Single changes to an antibody Fv against Acidovorax LolB

The starting design was an antibody Fv modelled against the outer-membrane lipoprotein LolB from Acidovorax, where it sat across several strands and their neighbouring loops. All structures here were predicted, and each statement about binding rests on a computed assessment of the interface, not a measurement.

Target sequence: MVAKPERPYWSGRLALQMEEESAQSFSALFELEGSEDQGELILLSPLGNTLGKLKWSSEGATLQTGQQEQTSHSLDALLAQVTGEAIPIKAIFDWLRGIETNAAGWVADLSALSQGRITAQRSDPKPKAILRIAFTH

Starting design: VH: QVQLVQSGAEVKKPGASVKVSCKASGYNFLRSAIEWVRQAPRQGLEWMGEIRPRFGTTRLNQKFKDRVTMTRDTSTSTVYMELSSLRSEDTAVYYCARTPAGGVPVYWGQGTLVTVSS VL: DIVMTQTPLSLSVTPGQPASISCRSSQSLLDDLGFTLLYWYLHKPGQPPQLLIYEASNRVSGVPDRFSGSGSGTDFTLKISRVEAEDVGVYYCMQTLEGPLTFGGGTKVEIK

This is the structural model for those sequences.
């Protein structure tokens, strides 16, 4: 059997910290597959239980949480329902590839990318947010 | 339901090798790591290494690096741990455990007793 | 390698009384994402290890609320507010900050 080519895939942990709320942090394990145009993001508890499954394509984006499914043209808005904040998924693909794309106020620090680390900050709009990603590929 | 089913108990002589199997079911085999942890009699838990089945990538405890080999068979959702040049202090119960990517061992196999005696 | 030191080595506890187990790491377990990568397992006779506490202080679903974890940096504690017969076994702390993954030496909890 000839092995099929695999799509780009990353996995690890992410943390989102909001400075102005007592419930300002979200954390999860993640599995990310595909590209900014077509892909899938699975967020999982540290124990491996699915918190949310996000899929996107040219037809739009869907979020599945448990037995519920929502559809939207805004991928970042769907992700915010799980994480509490709009995270620029399309920019994350650039950051993973070493490209310092600015998106929606987010600015990435890629200085530790070779060690599988990304830190990004959004200072405006408030509240200030910090996204930290630890990944393998 | 996540399950890890290990091969049965083994009795070996010093200098031999043992190969323990761990068959996984109930989750995406390619998306989680499998850890190998052992416990010798009256001893604590000791991590031996992990394998990520997608590419067969391993991370091994340096203590065992020269004697342990970890492999997988994706067609049967099975991982293997082979320990060579066995010594009496390798007598232990050997566990496999599933670790979600970025996580920790949560679901464990039943354990495999390996006894090394002359 | 990160060394994990547990005390005491064993506890003999009257049913219904509290128990406290200490774990000390040779270096801080706080990672660069802000998580403390310290975990508590219970290993009962004849069973595989069971995760009780993740990331220092979070109980796994289904673990009774009499179990609590605390601590930060290098010093950690597992407490059982009222020990029951089903709590008998060996408790291990474990770190995942750096490979190799390392466990504490274990604390045996018995009922007297």

Numbering runs sequentially along each chain, without an antibody scheme. Heavy-chain R31 lay against target Y9 and formed salt bridges with target E31 and E33, while CDR-H2 reached target E6, Y9 and T136. The target loop from P46 to G48 was met by heavy-chain P100 and V106 and light-chain Y54 and V60. Light-chain L33 and F35 rested on the strands around target R13, and light-chain D32 and E55 paired with target R117 and R13, respectively. This design was the first baseline, and each step made one change to the baseline then current.

The first step, heavy-chain R52->F in CDR-H2, reduced predicted binding. The arginine had hydrogen-bonded to target T136, whereas phenylalanine found no lasting contact. A rigid ring with no donor group probably could not replace the long polar side chain, so R52 stayed.

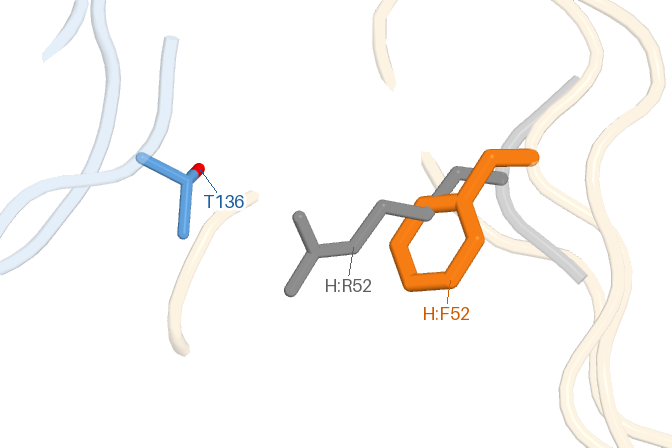
Heavy-chain R52->F beside target T136, with the old side chain in gray, the new one in orange and the target residue in blue. The close-ups each come from a single predicted structure, whose polar contacts are dashed; the text follows the consensus of the predictions, so the two can differ.

With heavy-chain A33->E in CDR-H1, the modelled interaction got stronger. Neither residue touched the target consistently. Elsewhere, light-chain D32 settled against target R117, and heavy-chain R52 lost its hydrogen bond to target T136. These shifts did not clearly explain the gain, which may have been indirect. The change entered the baseline.

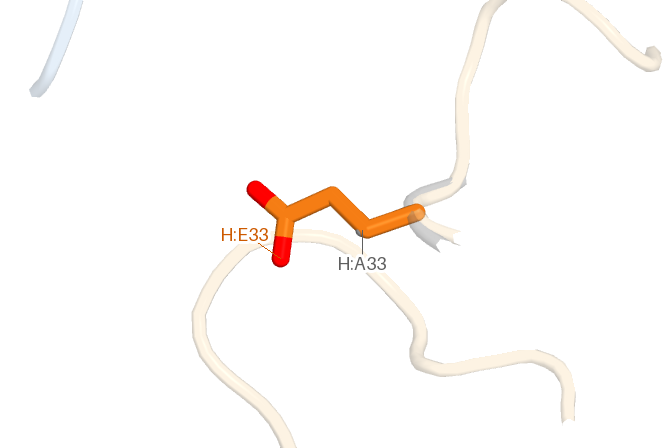
Heavy-chain A33->E, with no target residue near enough to be drawn.

Heavy-chain V106->D in CDR-H3 scored far below the baseline. Valine had rested against target L47, but aspartate only grazed it, and a new contact between heavy-chain P100 and that leucine did not compensate. The likely cost was placing a charge, which prefers water, beside a hydrophobic side chain. Valine was kept.

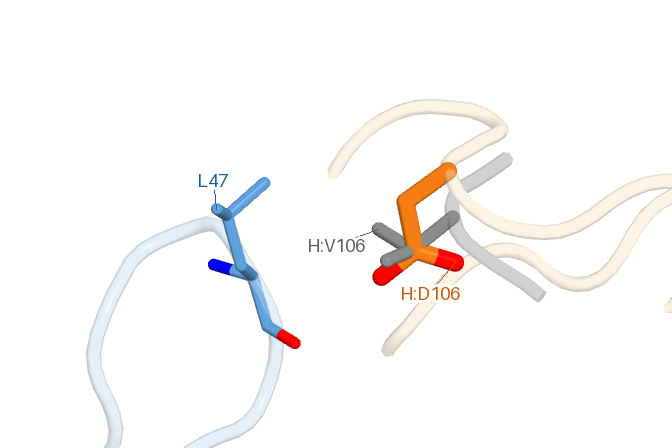
Heavy-chain V106->D beside target L47.

Light-chain L37->Y in CDR-L1 was predicted to impair binding and was dropped. Leucine had hardly reached target R13, while tyrosine lay against it. However, light-chain D32 lost its close fit with target R117. The larger ring may have gained its contact by disturbing the rest of the loop.

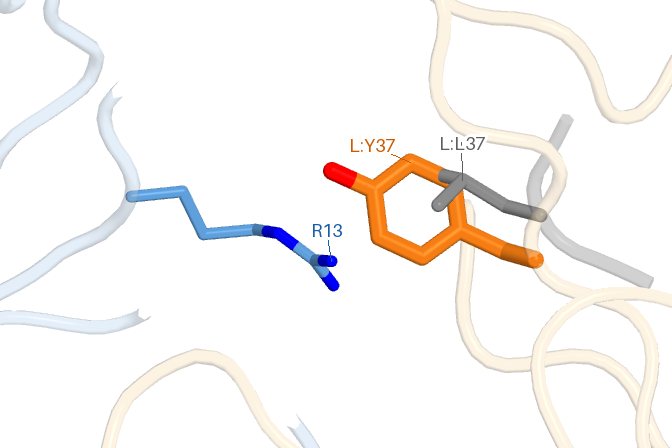
Light-chain L37->Y beside target R13.

After light-chain V60->F in CDR-L2, predicted affinity decreased sharply. Both side chains contacted target L47, and light-chain D32 again eased away from target R117. The contacts did little to explain so large a drop, though the ring may have been too bulky for this spot. The baseline retained valine.

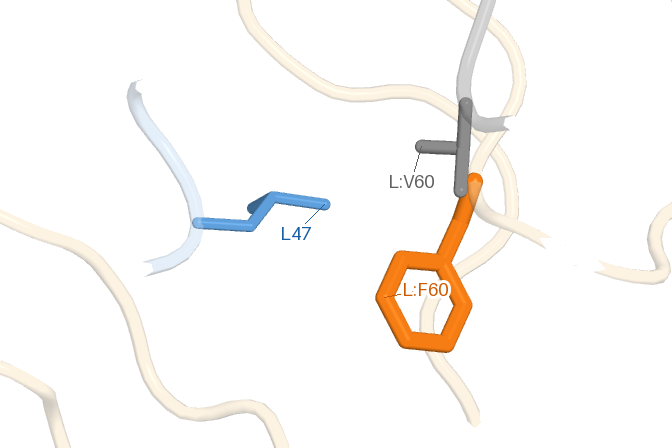
Light-chain V60->F next to target L47.

Heavy-chain F55->Y in CDR-H2 improved predicted binding. Phenylalanine had only brushed target H137, whereas tyrosine sat against both target P5 and H137. Heavy-chain R52 also gained a hydrogen bond to the backbone of target H137. The added hydroxyl plausibly suited the ring to this partly polar patch, where the two ends of the target chain came together. Tyrosine was carried forward.

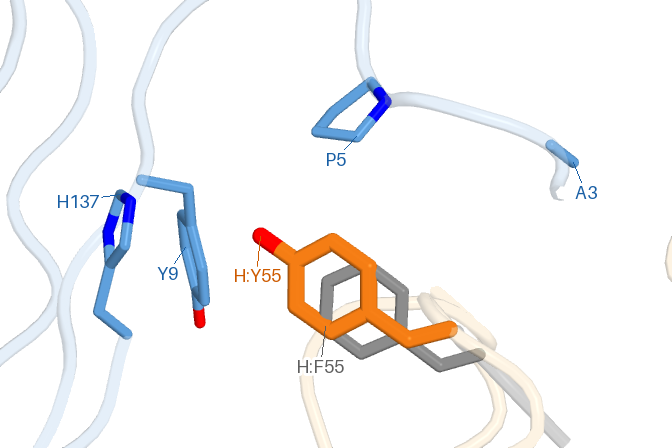
Heavy-chain F55->Y among target A3, P5, Y9 and H137.

The next step, light-chain D32->G in CDR-L1, weakened the modelled interaction. The salt bridge to target R117 disappeared, leaving glycine in marginal contact with target R117 and R132, and light-chain F35 lost contact with target Q24. Removing a negative charge near these arginines, or making the loop more flexible, could have been responsible. Aspartate remained.

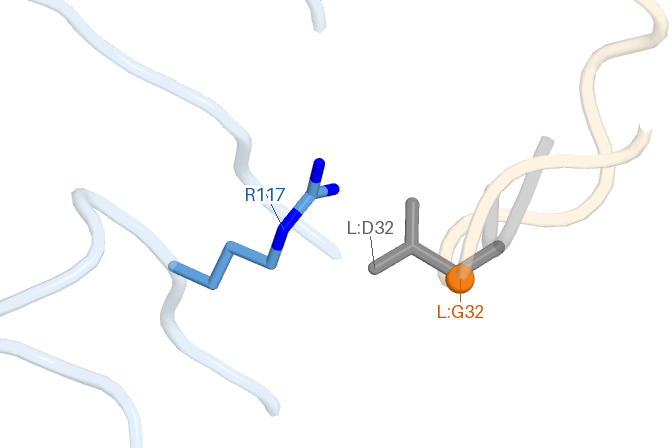
Light-chain D32->G beside target R117.

Heavy-chain R54->Y in CDR-H2 increased predicted affinity. In the baseline, arginine had leaned on target P5 and Y9. Tyrosine fitted against target R7, Y9 and E33, and hydrogen-bonded to E33 and the R7 backbone. Heavy-chain Y55 gained a hydrogen bond to the target Y9 backbone, while heavy-chain P100 and A101 picked up target L47 and L29, respectively. The ring, its hydroxyl or both may have seated the heavy chain better. This design became the baseline.

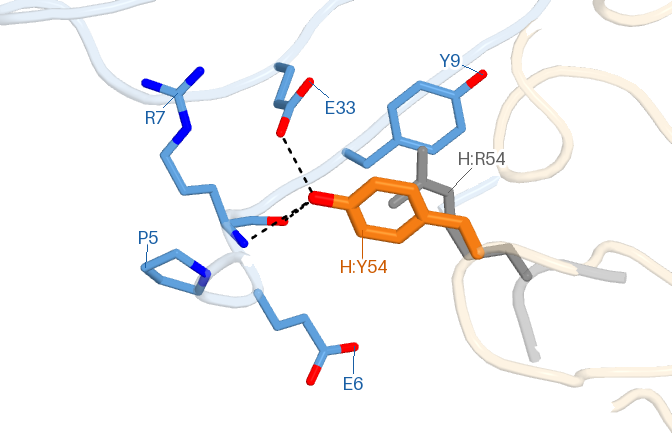
Heavy-chain R54->Y among target P5, E6, R7, Y9 and E33.

Light-chain D32->E left predicted binding essentially unchanged and was not adopted. Glutamate lost the salt bridge and only skimmed target R117 and R132, and heavy-chain A101 came away from target L29. Since glycine had also lost the bridge but fared worse, nearby negative charge or a less flexible backbone seemed more important than the exact pairing.

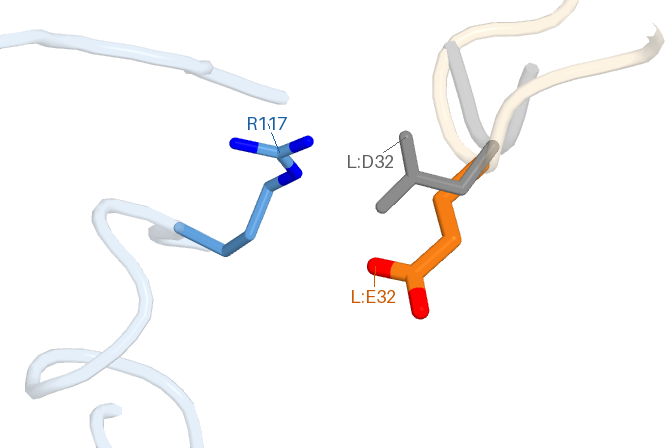
Light-chain D32->E beside target R117.

With heavy-chain P100->I in CDR-H3, the modelled interaction got much weaker. Isoleucine kept proline's contacts with target L47 and G48 and added target L29, and heavy-chain R31 gained a backbone hydrogen bond to target Y9. Yet heavy-chain V106 no longer rested on target L47, nor light-chain D32 on target R117. Proline restricts the backbone and may have held the loop in a shape that positioned its neighbours. It was retained.

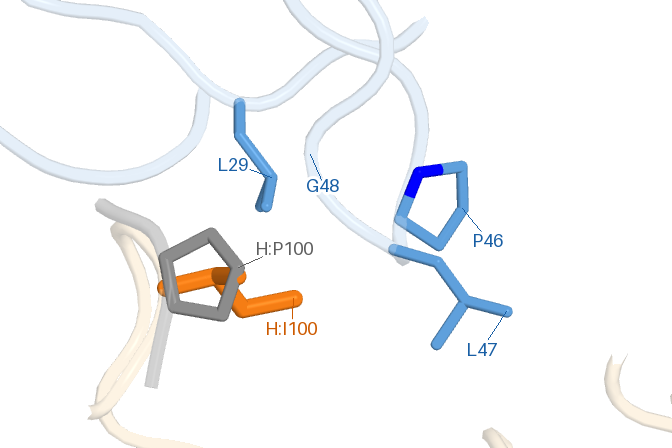
Heavy-chain P100->I with target L29, P46, L47 and G48.

Heavy-chain R52->H greatly reduced predicted binding and was discarded. Arginine had by now been lying against target T136, while histidine made no stable contact. Heavy-chain Y54 also lost its hold on target E33 and the R7 backbone. Together with the phenylalanine result, this suggested that arginine's reach helped to seat CDR-H2, even without its original hydrogen bond.

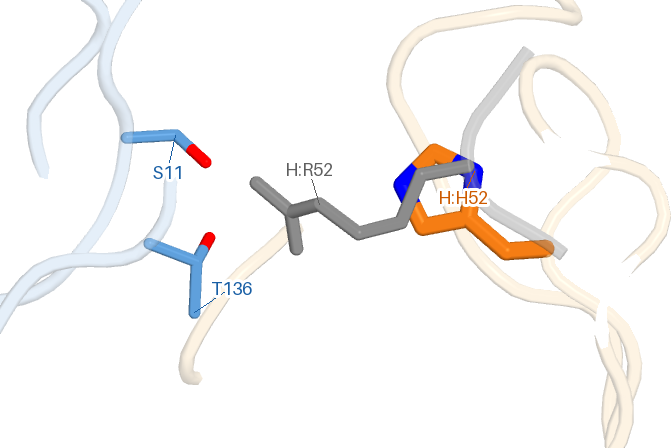
Heavy-chain R52->H near target S11 and T136.

Heavy-chain V106->T scored about level with the baseline, which kept valine. Threonine preserved the contact with target L47, although heavy-chain P100 lost its own. Threonine is uncharged and branched like valine, which probably explained why it was tolerated where aspartate was not.

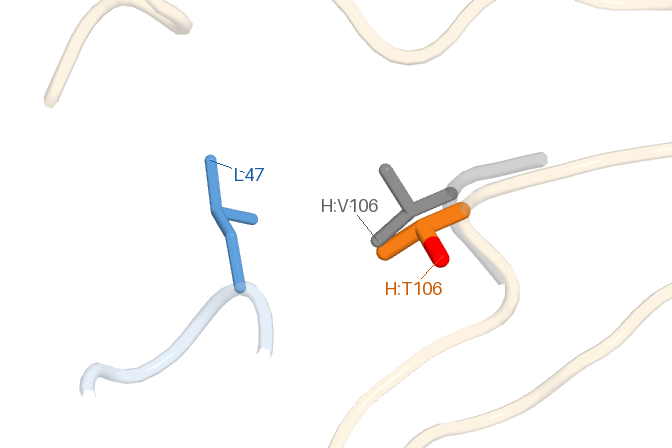
Heavy-chain V106->T beside target L47.

Heavy-chain Y54->E was predicted to impair binding severely. Glutamate gave up the ring's contacts and hydrogen bonds and scarcely reached target Y9. Heavy-chain R31 lost its close fit with target E31 and its salt bridge to target E40, and heavy-chain R52 left target T136. New contacts from heavy-chain P100 and light-chain L33 did not offset this. Loss of the ring and repulsion from target E33 were both plausible causes, and tyrosine stayed.

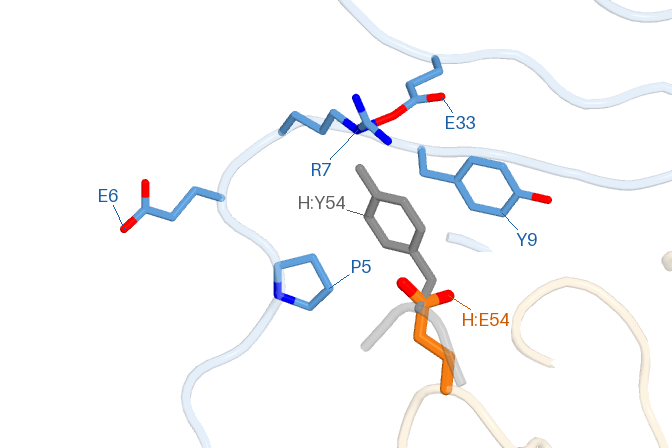
Heavy-chain Y54->E among target P5, E6, R7, Y9 and E33.

Following light-chain F35->T in CDR-L1, predicted affinity held roughly steady. Phenylalanine had covered target R13 and S27, whereas threonine hydrogen-bonded to target Q24. Light-chain L37 closed in on target R13, and light-chain L33 lost contact with target I133. The gains and losses apparently balanced, and the change was not carried forward.

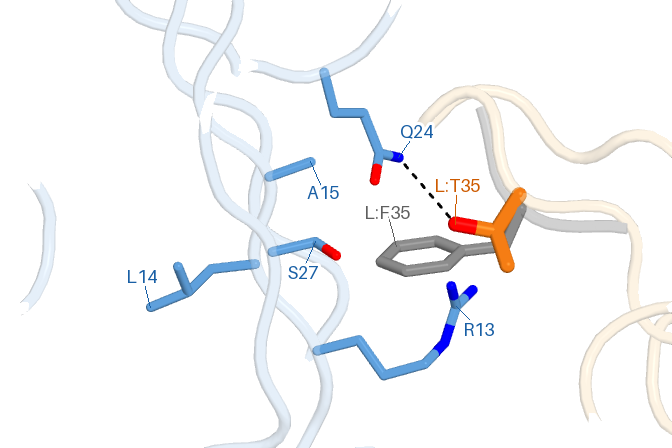
Light-chain F35->T with target R13, L14, A15, Q24 and S27.

Heavy-chain Y54->F made little difference to predicted binding. Phenylalanine could not form tyrosine's hydrogen bonds, but it lay against target P5, Y9 and E33, and light-chain L37 gained contact with target R13. Set beside the arginine and glutamate results, this pointed to the aromatic ring as the useful feature. The baseline kept tyrosine.

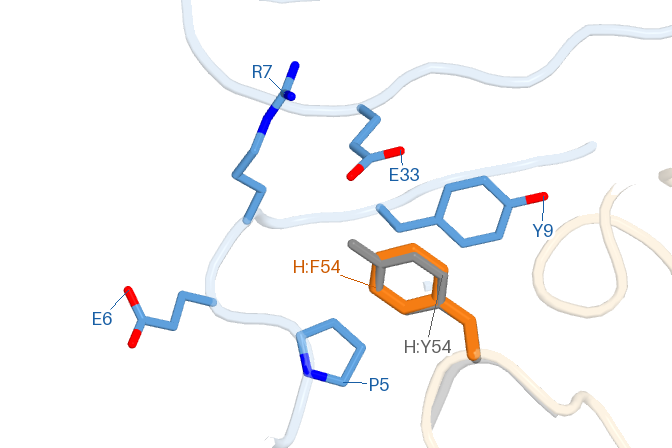
Heavy-chain Y54->F among target P5, E6, R7, Y9 and E33.

Heavy-chain Y55->S scored far below the baseline and was set aside. Tyrosine had nestled among target E6, Y9 and H137 and hydrogen-bonded to the Y9 backbone, while serine held no persistent contact. Neighbouring heavy-chain Y54 also lost its contacts with target E33 and its hydrogen bond to target R7. A hydroxyl apparently helped here only with a ring to carry it to the target and fill the space.

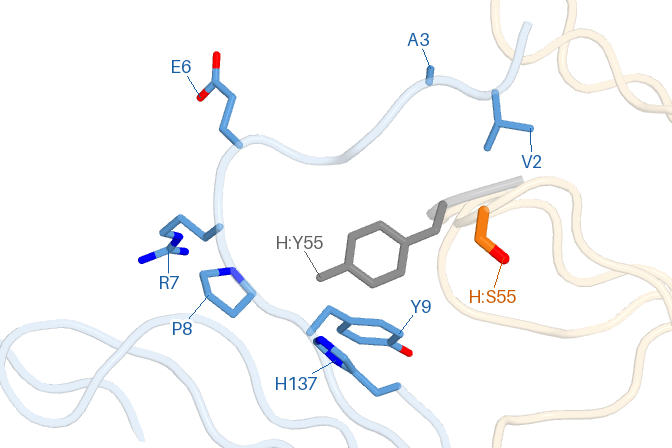
Heavy-chain Y55->S with target residues including E6, R7, P8, Y9 and H137.

With light-chain E55->D in CDR-L2, predicted binding was about unchanged. The shorter acid lost the salt bridge to target R13 and kept only a faint contact with target P46, and heavy-chain A101 lost touch with target L29. That bridge seemed dispensable, at least while the negative charge remained. Glutamate was kept.

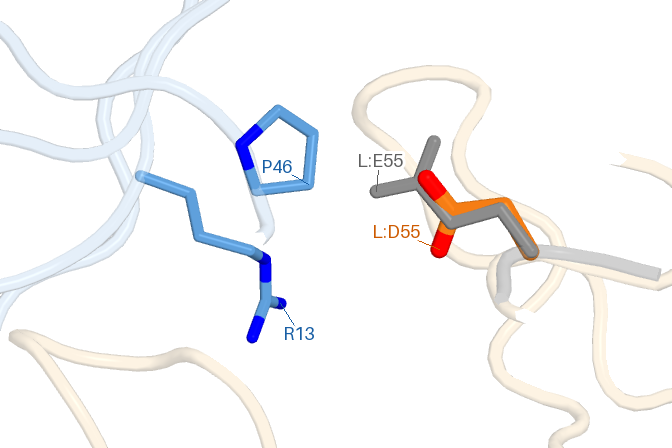
Light-chain E55->D near target R13 and P46.

The best design overall carried heavy-chain A33->E/R54->Y/F55->Y with the original light chain. It scored far above the starting design, and its interface was predicted with confidence.

Final design: VH: QVQLVQSGAEVKKPGASVKVSCKASGYNFLRSEIEWVRQAPRQGLEWMGEIRPYYGTTRLNQKFKDRVTMTRDTSTSTVYMELSSLRSEDTAVYYCARTPAGGVPVYWGQGTLVTVSS VL: DIVMTQTPLSLSVTPGQPASISCRSSQSLLDDLGFTLLYWYLHKPGQPPQLLIYEASNRVSGVPDRFSGSGSGTDFTLKISRVEAEDVGVYYCMQTLEGPLTFGGGTKVEIK

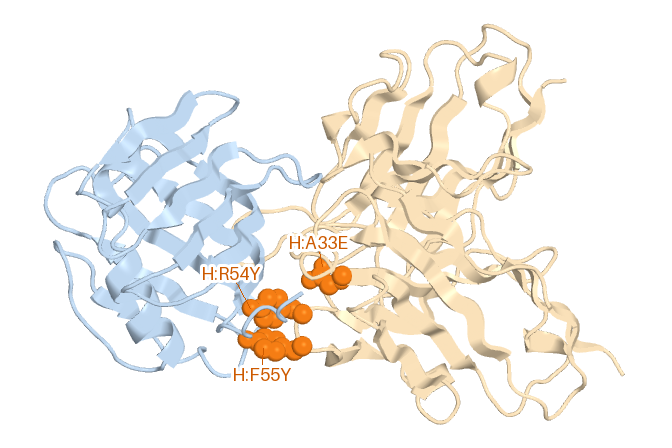
The whole final complex, with the target in pale blue, the binder in pale orange and the side chains that differ from the start as orange spheres.

For this target, the predictions favored aromatic residues in CDR-H2 against the patch around target Y9, E33 and H137. Heavy-chain position 54 accepted tyrosine or phenylalanine, position 55 did best with tyrosine, and position 52 preferred a long arginine reaching target T136. Glutamate was favored over alanine at heavy-chain position 33, without a clear structural reason. Around target L47, the models preferred compact, uncharged side chains: proline at heavy-chain 100, valine or threonine at heavy-chain 106, and valine at light-chain 60.

Near the target's arginines, either acid served at light-chain 32 and 55, and light-chain 35 tolerated phenylalanine or threonine. Heavy-chain R31 faced acidic target E31, E33 and E40, light-chain L33 covered the strands, and light-chain Y54 met target P46 and L47, but none of these was varied, so their importance was inferred from contacts alone. The predictions argued against acids at heavy-chain 54 or 106, shorter side chains at heavy-chain 52 or 55, and glycine at light-chain 32. They also disfavored added bulk at heavy-chain 100 and light-chain 37 or 60, even where the larger residue touched more of the target.